An antibody against this site on arsenate reductase from Campylobacterota had to solve a problem of mixed chemistry. Lysines and glutamates lay side by side with histidines and nonpolar side chains, across helices, loops and a short strand. Covering such a surface strips water from charged groups, which is costly unless the binder supplies new partners.

Target sequence: MIKVYGIKNCGSVKKALHFLEEHKIQYEFIDFKKTPPSQEELELWLKTIPLTTLCNHKGTTYKKLGLKDKNLSQEEIKDYLLKEPTLIKRPVISTPNETIVGFDLEKYEKMQW

Starting Fv: VH: QVQLQESGPGLVKPSETLSLTCTVSGFSDSRYSQHWVRQAPGKGLEWLGVIFSFGITDYNTPFTSRLTISVDTSKNQFSLKLSSVTAADTAVYYCARYERYGLAHWGQGTLVTVSS VL: EIVLTQSPDFQSVTPKEKVTITCRASQSVSKSLHWYQQKPDQSPKLLIKHASTLESGIPSRFSGSGSGTDFTLTINSLEAEDAATYYCQQGIIVQLTFGQGTKLEIK

Predicted starting complex, target first:
Amino acid sequence: MIKVYGIKNCGSVKKALHFLEEHKIQYEFIDFKKTPPSQEELELWLKTIPLTTLCNHKGTTYKKLGLKDKNLSQEEIKDYLLKEPTLIKRPVISTPNETIVGFDLEKYEKMQW
Amino acid sequence: QVQLQESGPGLVKPSETLSLTCTVSGFSDSRYSQHWVRQAPGKGLEWLGVIFSFGITDYNTPFTSRLTISVDTSKNQFSLKLSSVTAADTAVYYCARYERYGLAHWGQGTLVTVSS
Amino acid sequence: EIVLTQSPDFQSVTPKEKVTITCRASQSVSKSLHWYQQKPDQSPKLLIKHASTLESGIPSRFSGSGSGTDFTLTINSLEAEDAATYYCQQGIIVQLTFGQGTKLEIK
Repeated sequence: MIKVYGIKNCGSVKKALHFLEEHKIQYEFIDFKKTPPSQEELELWLKTIPLTTLCNHKGTTYKKLGLKDKNLSQEEIKDYLLKEPTLIKRPVISTPNETIVGFDLEKYEKMQW
Repeated sequence: QVQLQESGPGLVKPSETLSLTCTVSGFSDSRYSQHWVRQAPGKGLEWLGVIFSFGITDYNTPFTSRLTISVDTSKNQFSLKLSSVTAADTAVYYCARYERYGLAHWGQGTLVTVSS
Repeated sequence: EIVLTQSPDFQSVTPKEKVTITCRASQSVSKSLHWYQQKPDQSPKLLIKHASTLESGIPSRFSGSGSGTDFTLTINSLEAEDAATYYCQQGIIVQLTFGQGTKLEIK
């Protein structure tokens, strides 16, 4: 089962959902605000996705929390992602073969779904 | 076989809210998005917006402040509300269902006239 | 916004002729380009999806080709019932857009 993690009012999430429907790919949507990721899920994603890629350092939550100026360790950043899931770059898409982050049409077209 | 049917008032006064319902029948267990498209008399097709599975919506940019699309899954109904209408909103309104590579199913359309 | 420009706007045609309609996108839409037929006082009907795939139940005289920005709808032997307006539509982004339409009439 393909899982799409994100928030409902996110342009990249909407672009991903449109692509999946355009290609008749079945998926489950998991709303970060309703169901935050578990520590186990986050660690699985981090096995293939760099923490710097997964963290939305350009987003409003990152700026509001002042995380750039706090000089956080990687473990502290992971703790923030678990507590503030809007820090996680959207969407996170989990397939049987790989996990990807964000909307990337060229990557999506080459993937085996 | 999926069938779509638009319903709602055919006449709406300027400044009021246009409200339409799309009833889906023959629905199977597929999770396809529902779209609204309109066509002013003698003009081309204009996409208004979409509602995806799980209630996620997106709207054509000029309509973002006036348009709401919603779903009542218990009735298999999708709704369109367009506020503050003017004569420029006079059109045939279609609901359409996206099904792999395009809008595969369309309702018959309903004419809405905005007039005093 | 992705603008789709069709050509021609209007064409008067004779039955059994080959008819070609083009659609040009303002930026690449890959193969996410779909064609619709709309007869007078009827809803649009999906003809061609994903640039070249015929929708179920559509006669084989219809065909589509193209990728990127330039697409063609072809009717190889026009029949009288093909008098209609034809629209292209891109689906590469959520903000769907249609071409302005091409009206075919029978001479």

Nothing was measured: structures and outcomes alike came from a predictive model. HC and LC mark residues of the binder's heavy and light chains, and all other residues are the target's. Numbering runs sequentially along each chain, without an antibody scheme. The template was the best design at each point.

## Design 1

HC p.Tyr101Phe: predicted binding deteriorated versus the template. In CDR-H3, HC Tyr101 had rested against Glu22 and His23 and shared a backbone-to-backbone hydrogen bond with Glu22. Only a hydroxyl was removed, but the variant could not be placed reliably on the target, so its contacts offered no explanation. The edit was dropped.

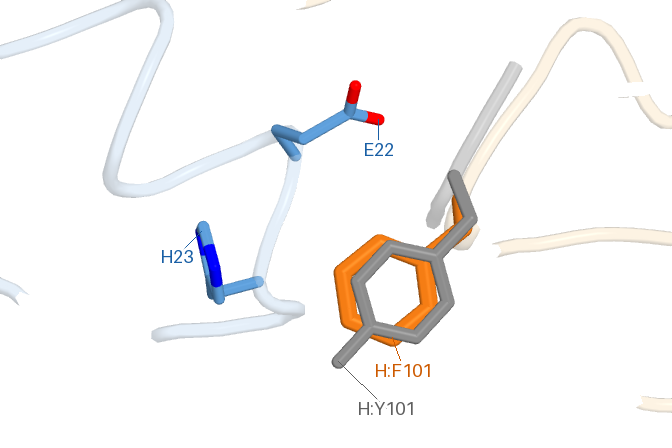
HC p.Tyr101Phe beside Glu22 and His23, with the old side chain gray, the new one orange and target residues blue. Dashes in these pictures mark polar contacts in a single prediction; the text goes by what most predictions agree on, which may be fewer bonds.

## Design 2

With HC p.Tyr101Ser made, recognition of the target was predicted to improve. The serine still touched Glu22 but gave up His23 and the backbone bond. Elsewhere, LC Ser32 settled against Glu22, and HC Asp58 lost its salt bridge to Lys14. Since serine and tyrosine both outranked phenylalanine, a hydroxyl may have suited this polar spot, though the contacts did not clearly explain the gain. This became the template.

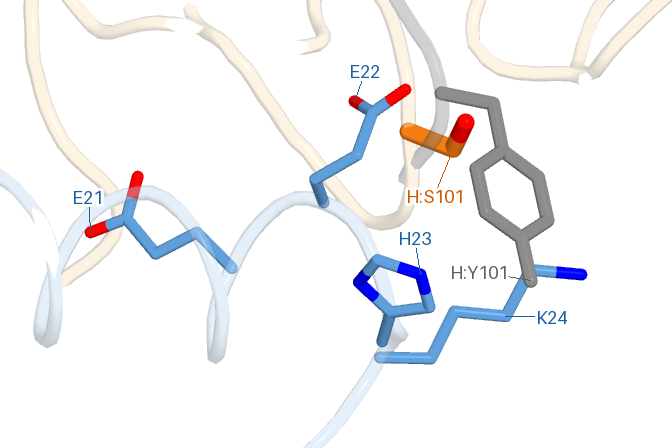
HC p.Tyr101Ser with Glu21, Glu22, His23 and Lys24.

## Design 3

In the model, HC p.Phe54Leu + LC p.Gly91Pro appeared to compromise binding. The CDR-H2 leucine stayed against Tyr27 and Phe29 but lost a backbone hydrogen bond to Lys8. The CDR-L3 proline met Glu22, while the backbone bonds from LC positions 91 and 93 to His18 disappeared. Proline restricts the backbone and may have reshaped the loop, but neither edit was tested alone. Both were discarded.

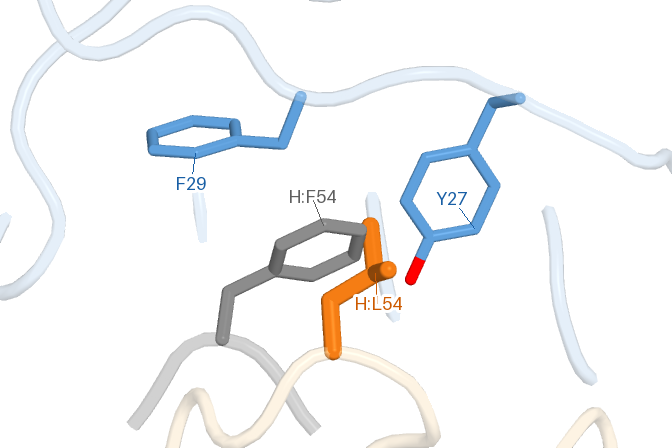
HC p.Phe54Leu with Tyr27 and Phe29.

## Design 4

LC p.Ser32Tyr: predicted binding improved over the template. The CDR-L1 serine had reached only Glu22, to which it was hydrogen-bonded. Tyrosine lay across Glu22, His23, Leu105 and Glu109, and hydrogen-bonded to His23 and Glu109. Its ring probably helped by covering more helical surface while offering a polar tip. LC His50 also gained a bond to Glu22, and the HC Asp58 salt bridge returned. The edit was kept.

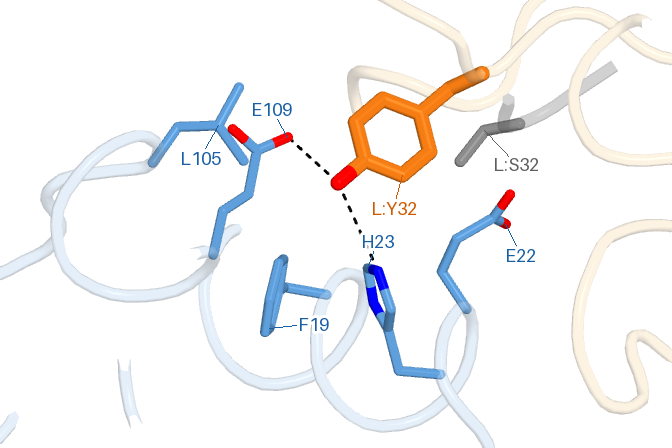
LC p.Ser32Tyr among Phe19, Glu22, His23, Leu105 and Glu109.

## Design 5

With LC p.Ser30Gly made, modelled recognition continued essentially unaltered. This CDR-L1 serine had only grazed Glu109, and glycine made no lasting contact, suggesting that the side chain contributed little. The template was retained.

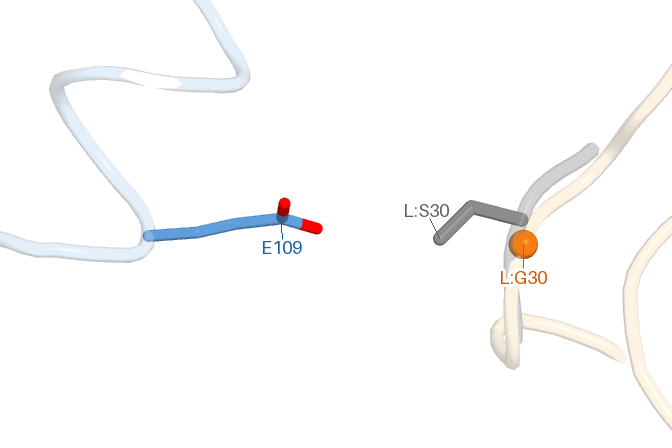
LC p.Ser30Gly near Glu109.

## Design 6

As computed, HC p.Phe54Trp + HC p.Tyr98Ala appeared to compromise binding severely. Tryptophan kept the contacts with Tyr27, Glu28 and Phe29 and made a backbone bond to Lys8 that this template lacked. In CDR-H3, alanine lost everything HC Tyr98 had provided: packing against His18 and Glu22, and a hydrogen bond to Glu22. That loss seemed the likelier cause, although the edits were not separated. Neither was kept.

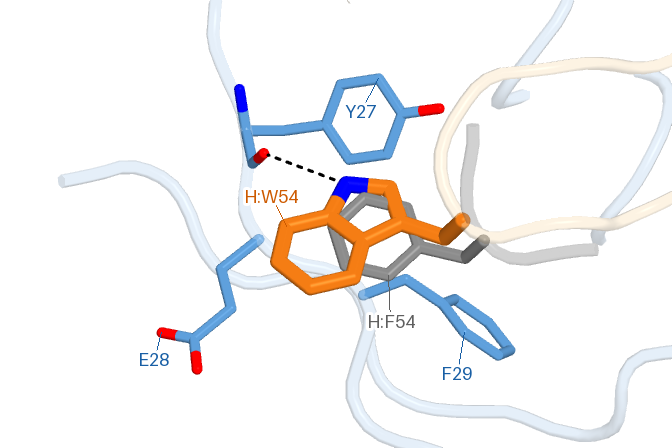
HC p.Phe54Trp with Tyr27, Glu28 and Phe29.

## Design 7

HC p.Asp58Thr + HC p.Tyr98Asn: predicted binding deteriorated versus the template. In CDR-H2, neutral threonine could not replace the salt bridge to Lys14 and scarcely reached that residue. Asparagine preserved a hydrogen bond to Glu22 but lacked the ring's packing against His18 and Glu22. The lost charge, the lost ring or both could have been responsible, and the template stood.

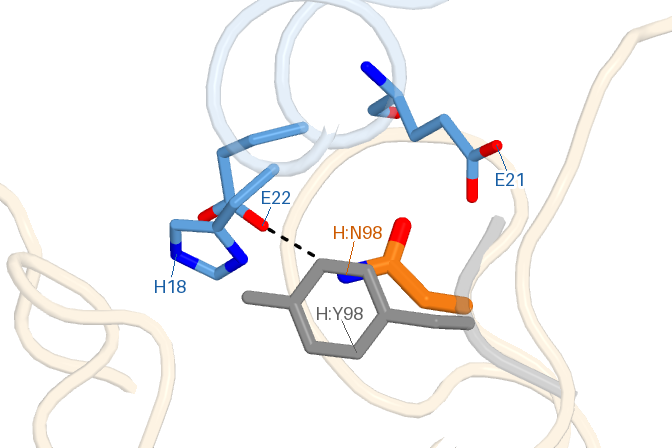
HC p.Tyr98Asn with His18, Glu21 and Glu22.

## Design 8

Once HC p.Arg31Ser + LC p.Ile93Gln were made, predicted recognition improved. In CDR-H1, arginine had leaned on Gln26, whereas the smaller serine sat against Tyr27 and hydrogen-bonded to its backbone. In CDR-L3, glutamine kept the backbone bond to His18 that isoleucine had made. The visible change was thus on the heavy chain, but credit could not be assigned to either edit. Both were carried forward.

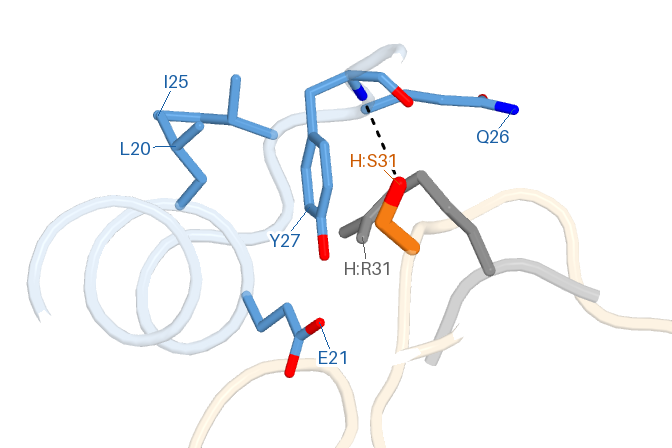
HC p.Arg31Ser with Leu20, Glu21, Ile25, Gln26 and Tyr27.

## Design 9

In the model, HC p.Ile56Met appeared to be neutral. Methionine retained this CDR-H2 position's contacts with Lys8, Lys14 and Phe29 and extended to Val13. Nearby, HC Phe52 traded His18 for Lys14, and HC Phe54 lost Glu28, so gains and losses may have cancelled. Isoleucine stayed.

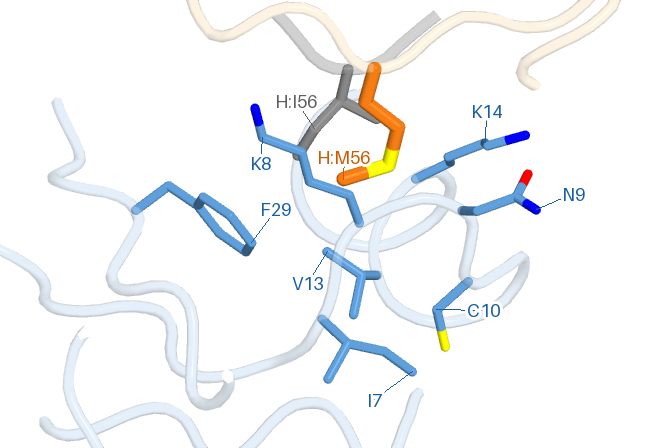
HC p.Ile56Met with target residues including Lys8, Val13, Lys14 and Phe29.

## Design 10

HC p.Gly55Asp: computed binding improved over the template. Glycine had made no persistent contact from CDR-H2, and aspartate only brushed Lys8, with no salt bridge. The larger changes were in CDR-H1, where HC Asp29 met Gln26 and HC Ser30 hydrogen-bonded to it, while HC Ser33 lost its bonds to Glu21. The benefit may therefore have been indirect, through a shift in how the loops sat. The edit entered the template.

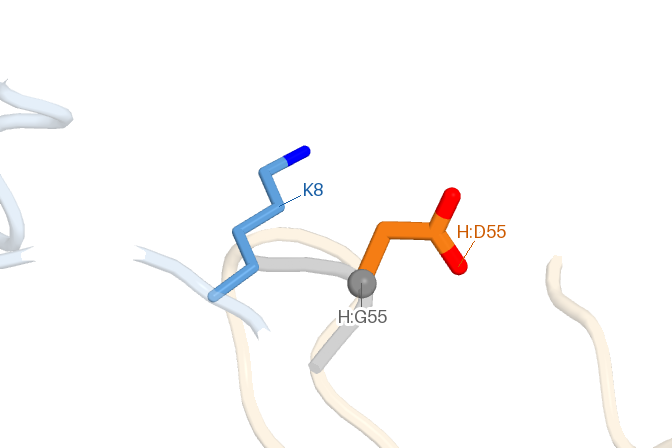
HC p.Gly55Asp near Lys8.

## Design 11

With HC p.Ser101Tyr + LC p.His34Arg made, recognition was expected to improve. HC Ser101 had by now been hydrogen-bonding to the Glu22 backbone; tyrosine restored the original backbone-to-backbone bond and the packing against Glu22 and His23. In CDR-L1, arginine replaced histidine's hydrogen bond to Glu22 with a salt bridge.

Because serine had earlier outranked tyrosine, the new charge pair was a plausible source of the gain. The surroundings had changed since then, however, and arginine was never tested alone. Both edits were kept.

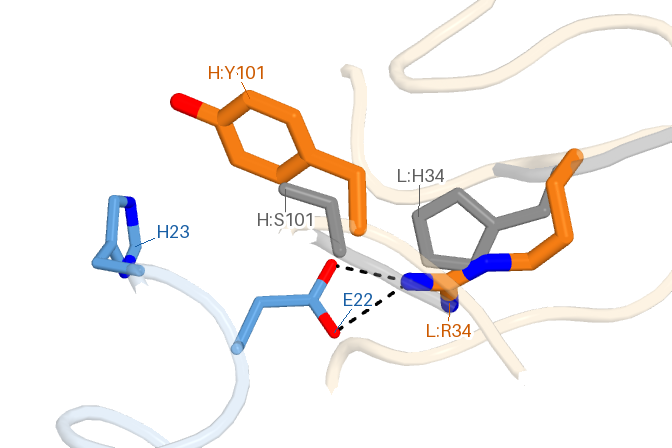
HC p.Ser101Tyr + LC p.His34Arg around Glu22 and His23.

## Design 12

As modelled, HC p.Ser30Thr + LC p.Gly91Tyr appeared to compromise binding greatly. Threonine kept the side-chain hydrogen bond to Gln26 but lost the backbone one. Tyrosine kept the backbone bond to His18 and pressed against Glu22. Meanwhile, HC Ser31 lost contacts with Glu21, Gln26 and Tyr27. Added bulk at either position may have unseated CDR-H1, and the pair was dropped.

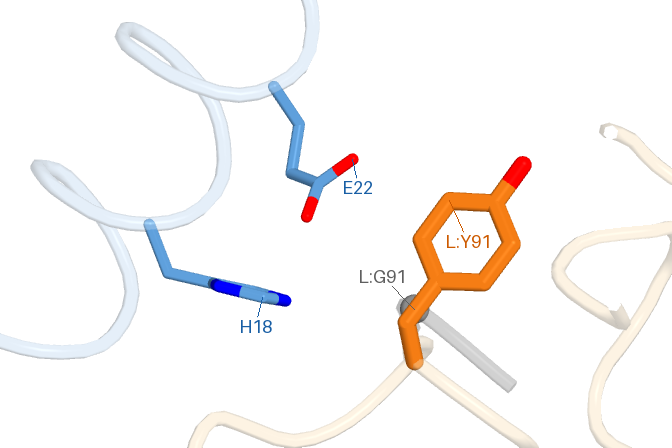
LC p.Gly91Tyr with His18 and Glu22.

## Design 13

LC p.Gly91His: predicted binding deteriorated sharply versus the template. Histidine preserved the backbone bond to His18 and added both packing and a hydrogen bond at Glu22. On the other chain, however, HC Ser30 lost its bonds to Gln26, and HC Ser31 its bond to Glu21. Glu22 already had several partners, and another side chain probably crowded the site, an inference that also fitted the proline and tyrosine designs. Glycine stayed.

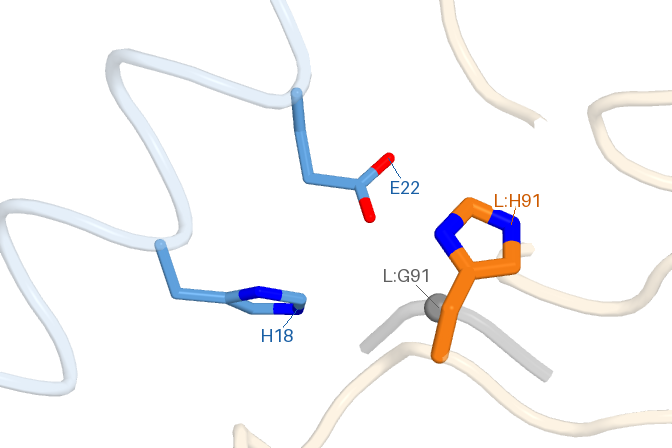
LC p.Gly91His with His18 and Glu22.

## Design 14

With HC p.Asp55Gln made, predicted recognition continued much as before. Glutamine made the same glancing contact with Lys8 as aspartate, suggesting that a negative charge was not essential here. The template kept aspartate.

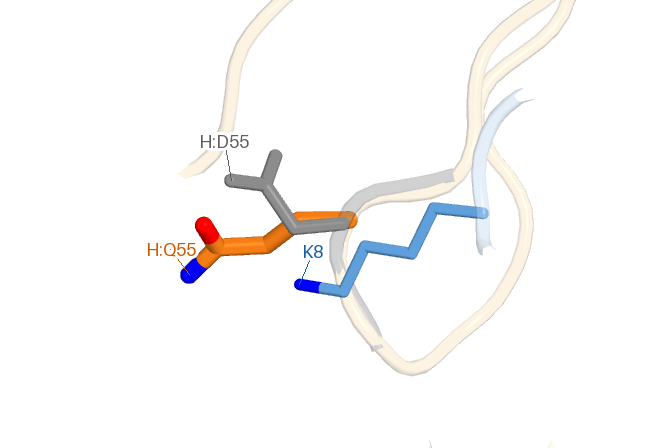
HC p.Asp55Gln near Lys8.

## Design 15

By the prediction, HC p.Ser33Arg + HC p.Asp58Tyr appeared to compromise binding heavily. In CDR-H1, arginine lay against Glu21 as serine had, forming no salt bridge despite its opposite charge. Tyrosine still touched Lys14 but forfeited the salt bridge there. The bonds from HC Ser30 to Gln26 and HC Ser31 to Glu21 also vanished. Extra bulk and lost charge pairing could each have contributed, and neither edit was retained.

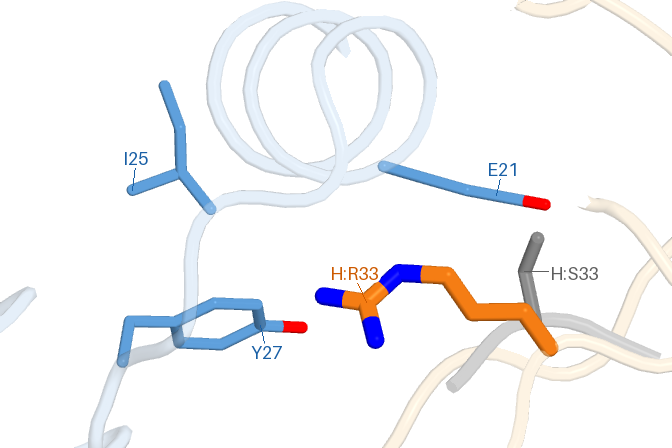
HC p.Ser33Arg with Glu21, Ile25 and Tyr27.

## Design 16

HC p.Asp55Gly: modelled binding deteriorated versus the template. This reversal of design 10 removed the faint Lys8 contact. HC Ser33 regained a bond to Glu21, but HC Ser31 lost its own, and HC Ser30 lost its bonds to Gln26. Since glutamine had served about as well as aspartate, a side chain here may have mattered chiefly by limiting the loop's flexibility. Aspartate was retained.

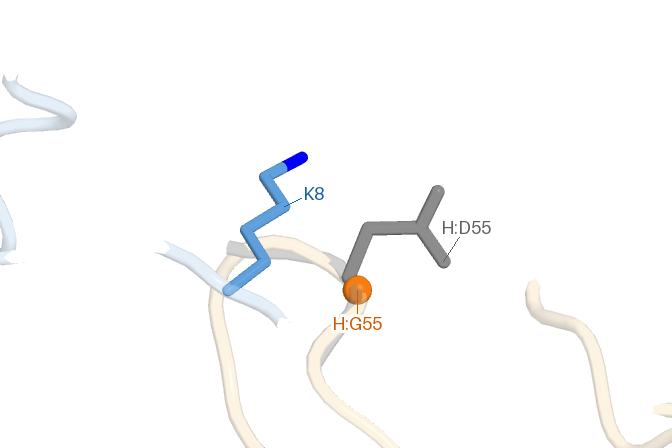
HC p.Asp55Gly near Lys8.

## The resulting Fv

Design 11 was the best overall, with a confidently modelled interface and predicted binding far better than at the start. It carried HC p.Arg31Ser + HC p.Gly55Asp + LC p.Ser32Tyr + LC p.His34Arg + LC p.Ile93Gln, with HC position 101 back at its original tyrosine.

Final Fv: VH: QVQLQESGPGLVKPSETLSLTCTVSGFSDSSYSQHWVRQAPGKGLEWLGVIFSFDITDYNTPFTSRLTISVDTSKNQFSLKLSSVTAADTAVYYCARYERYGLAHWGQGTLVTVSS VL: EIVLTQSPDFQSVTPKEKVTITCRASQSVSKYLRWYQQKPDQSPKLLIKHASTLESGIPSRFSGSGSGTDFTLTINSLEAEDAATYYCQQGIQVQLTFGQGTKLEIK

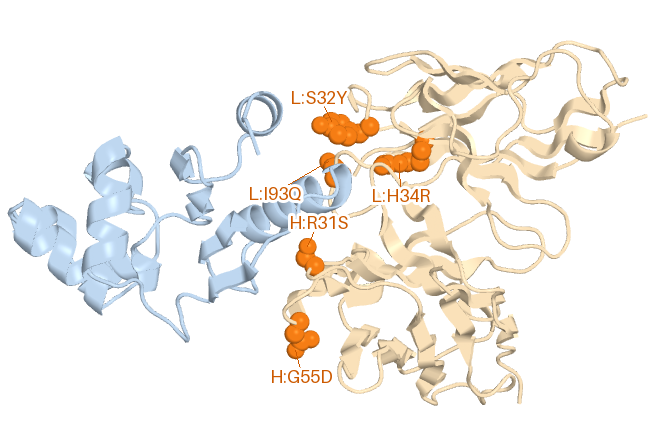
The whole final complex, with the target pale blue, the binder pale orange and side chains that differ from the start as orange spheres.

## What the predictions favored

The predictions favored a ring of complementary partners around Glu22: a positive charge at LC Arg34, and tyrosines at HC 98, HC 101 and LC 32 that combined packing with hydrogen bonds. LC Tyr32, which also reached His23, Leu105 and Glu109, had the clearest support from a single edit. Serine was also viable at HC 101.

In CDR-H2, the favored arrangement paired the acidic HC Asp58 with Lys14 and laid the nonpolar HC Phe52, HC Phe54 and HC Ile56 over Leu17, Tyr27 and Phe29. Small polar residues at HC 30 and HC 31 bonded to Gln26, the latter also to Glu21. Either aspartate or glutamine suited HC 55, while the CDR-L3 backbone held His18.

The clearest things to avoid were a bulky replacement for LC Gly91, glycine at HC 55 and phenylalanine at HC 101. Removing the HC Tyr98 ring or the HC Asp58 charge, or putting arginine at HC 33, was also disfavored, though only in paired edits. An added contact was not enough to improve predicted binding, and had to be weighed against what was lost elsewhere.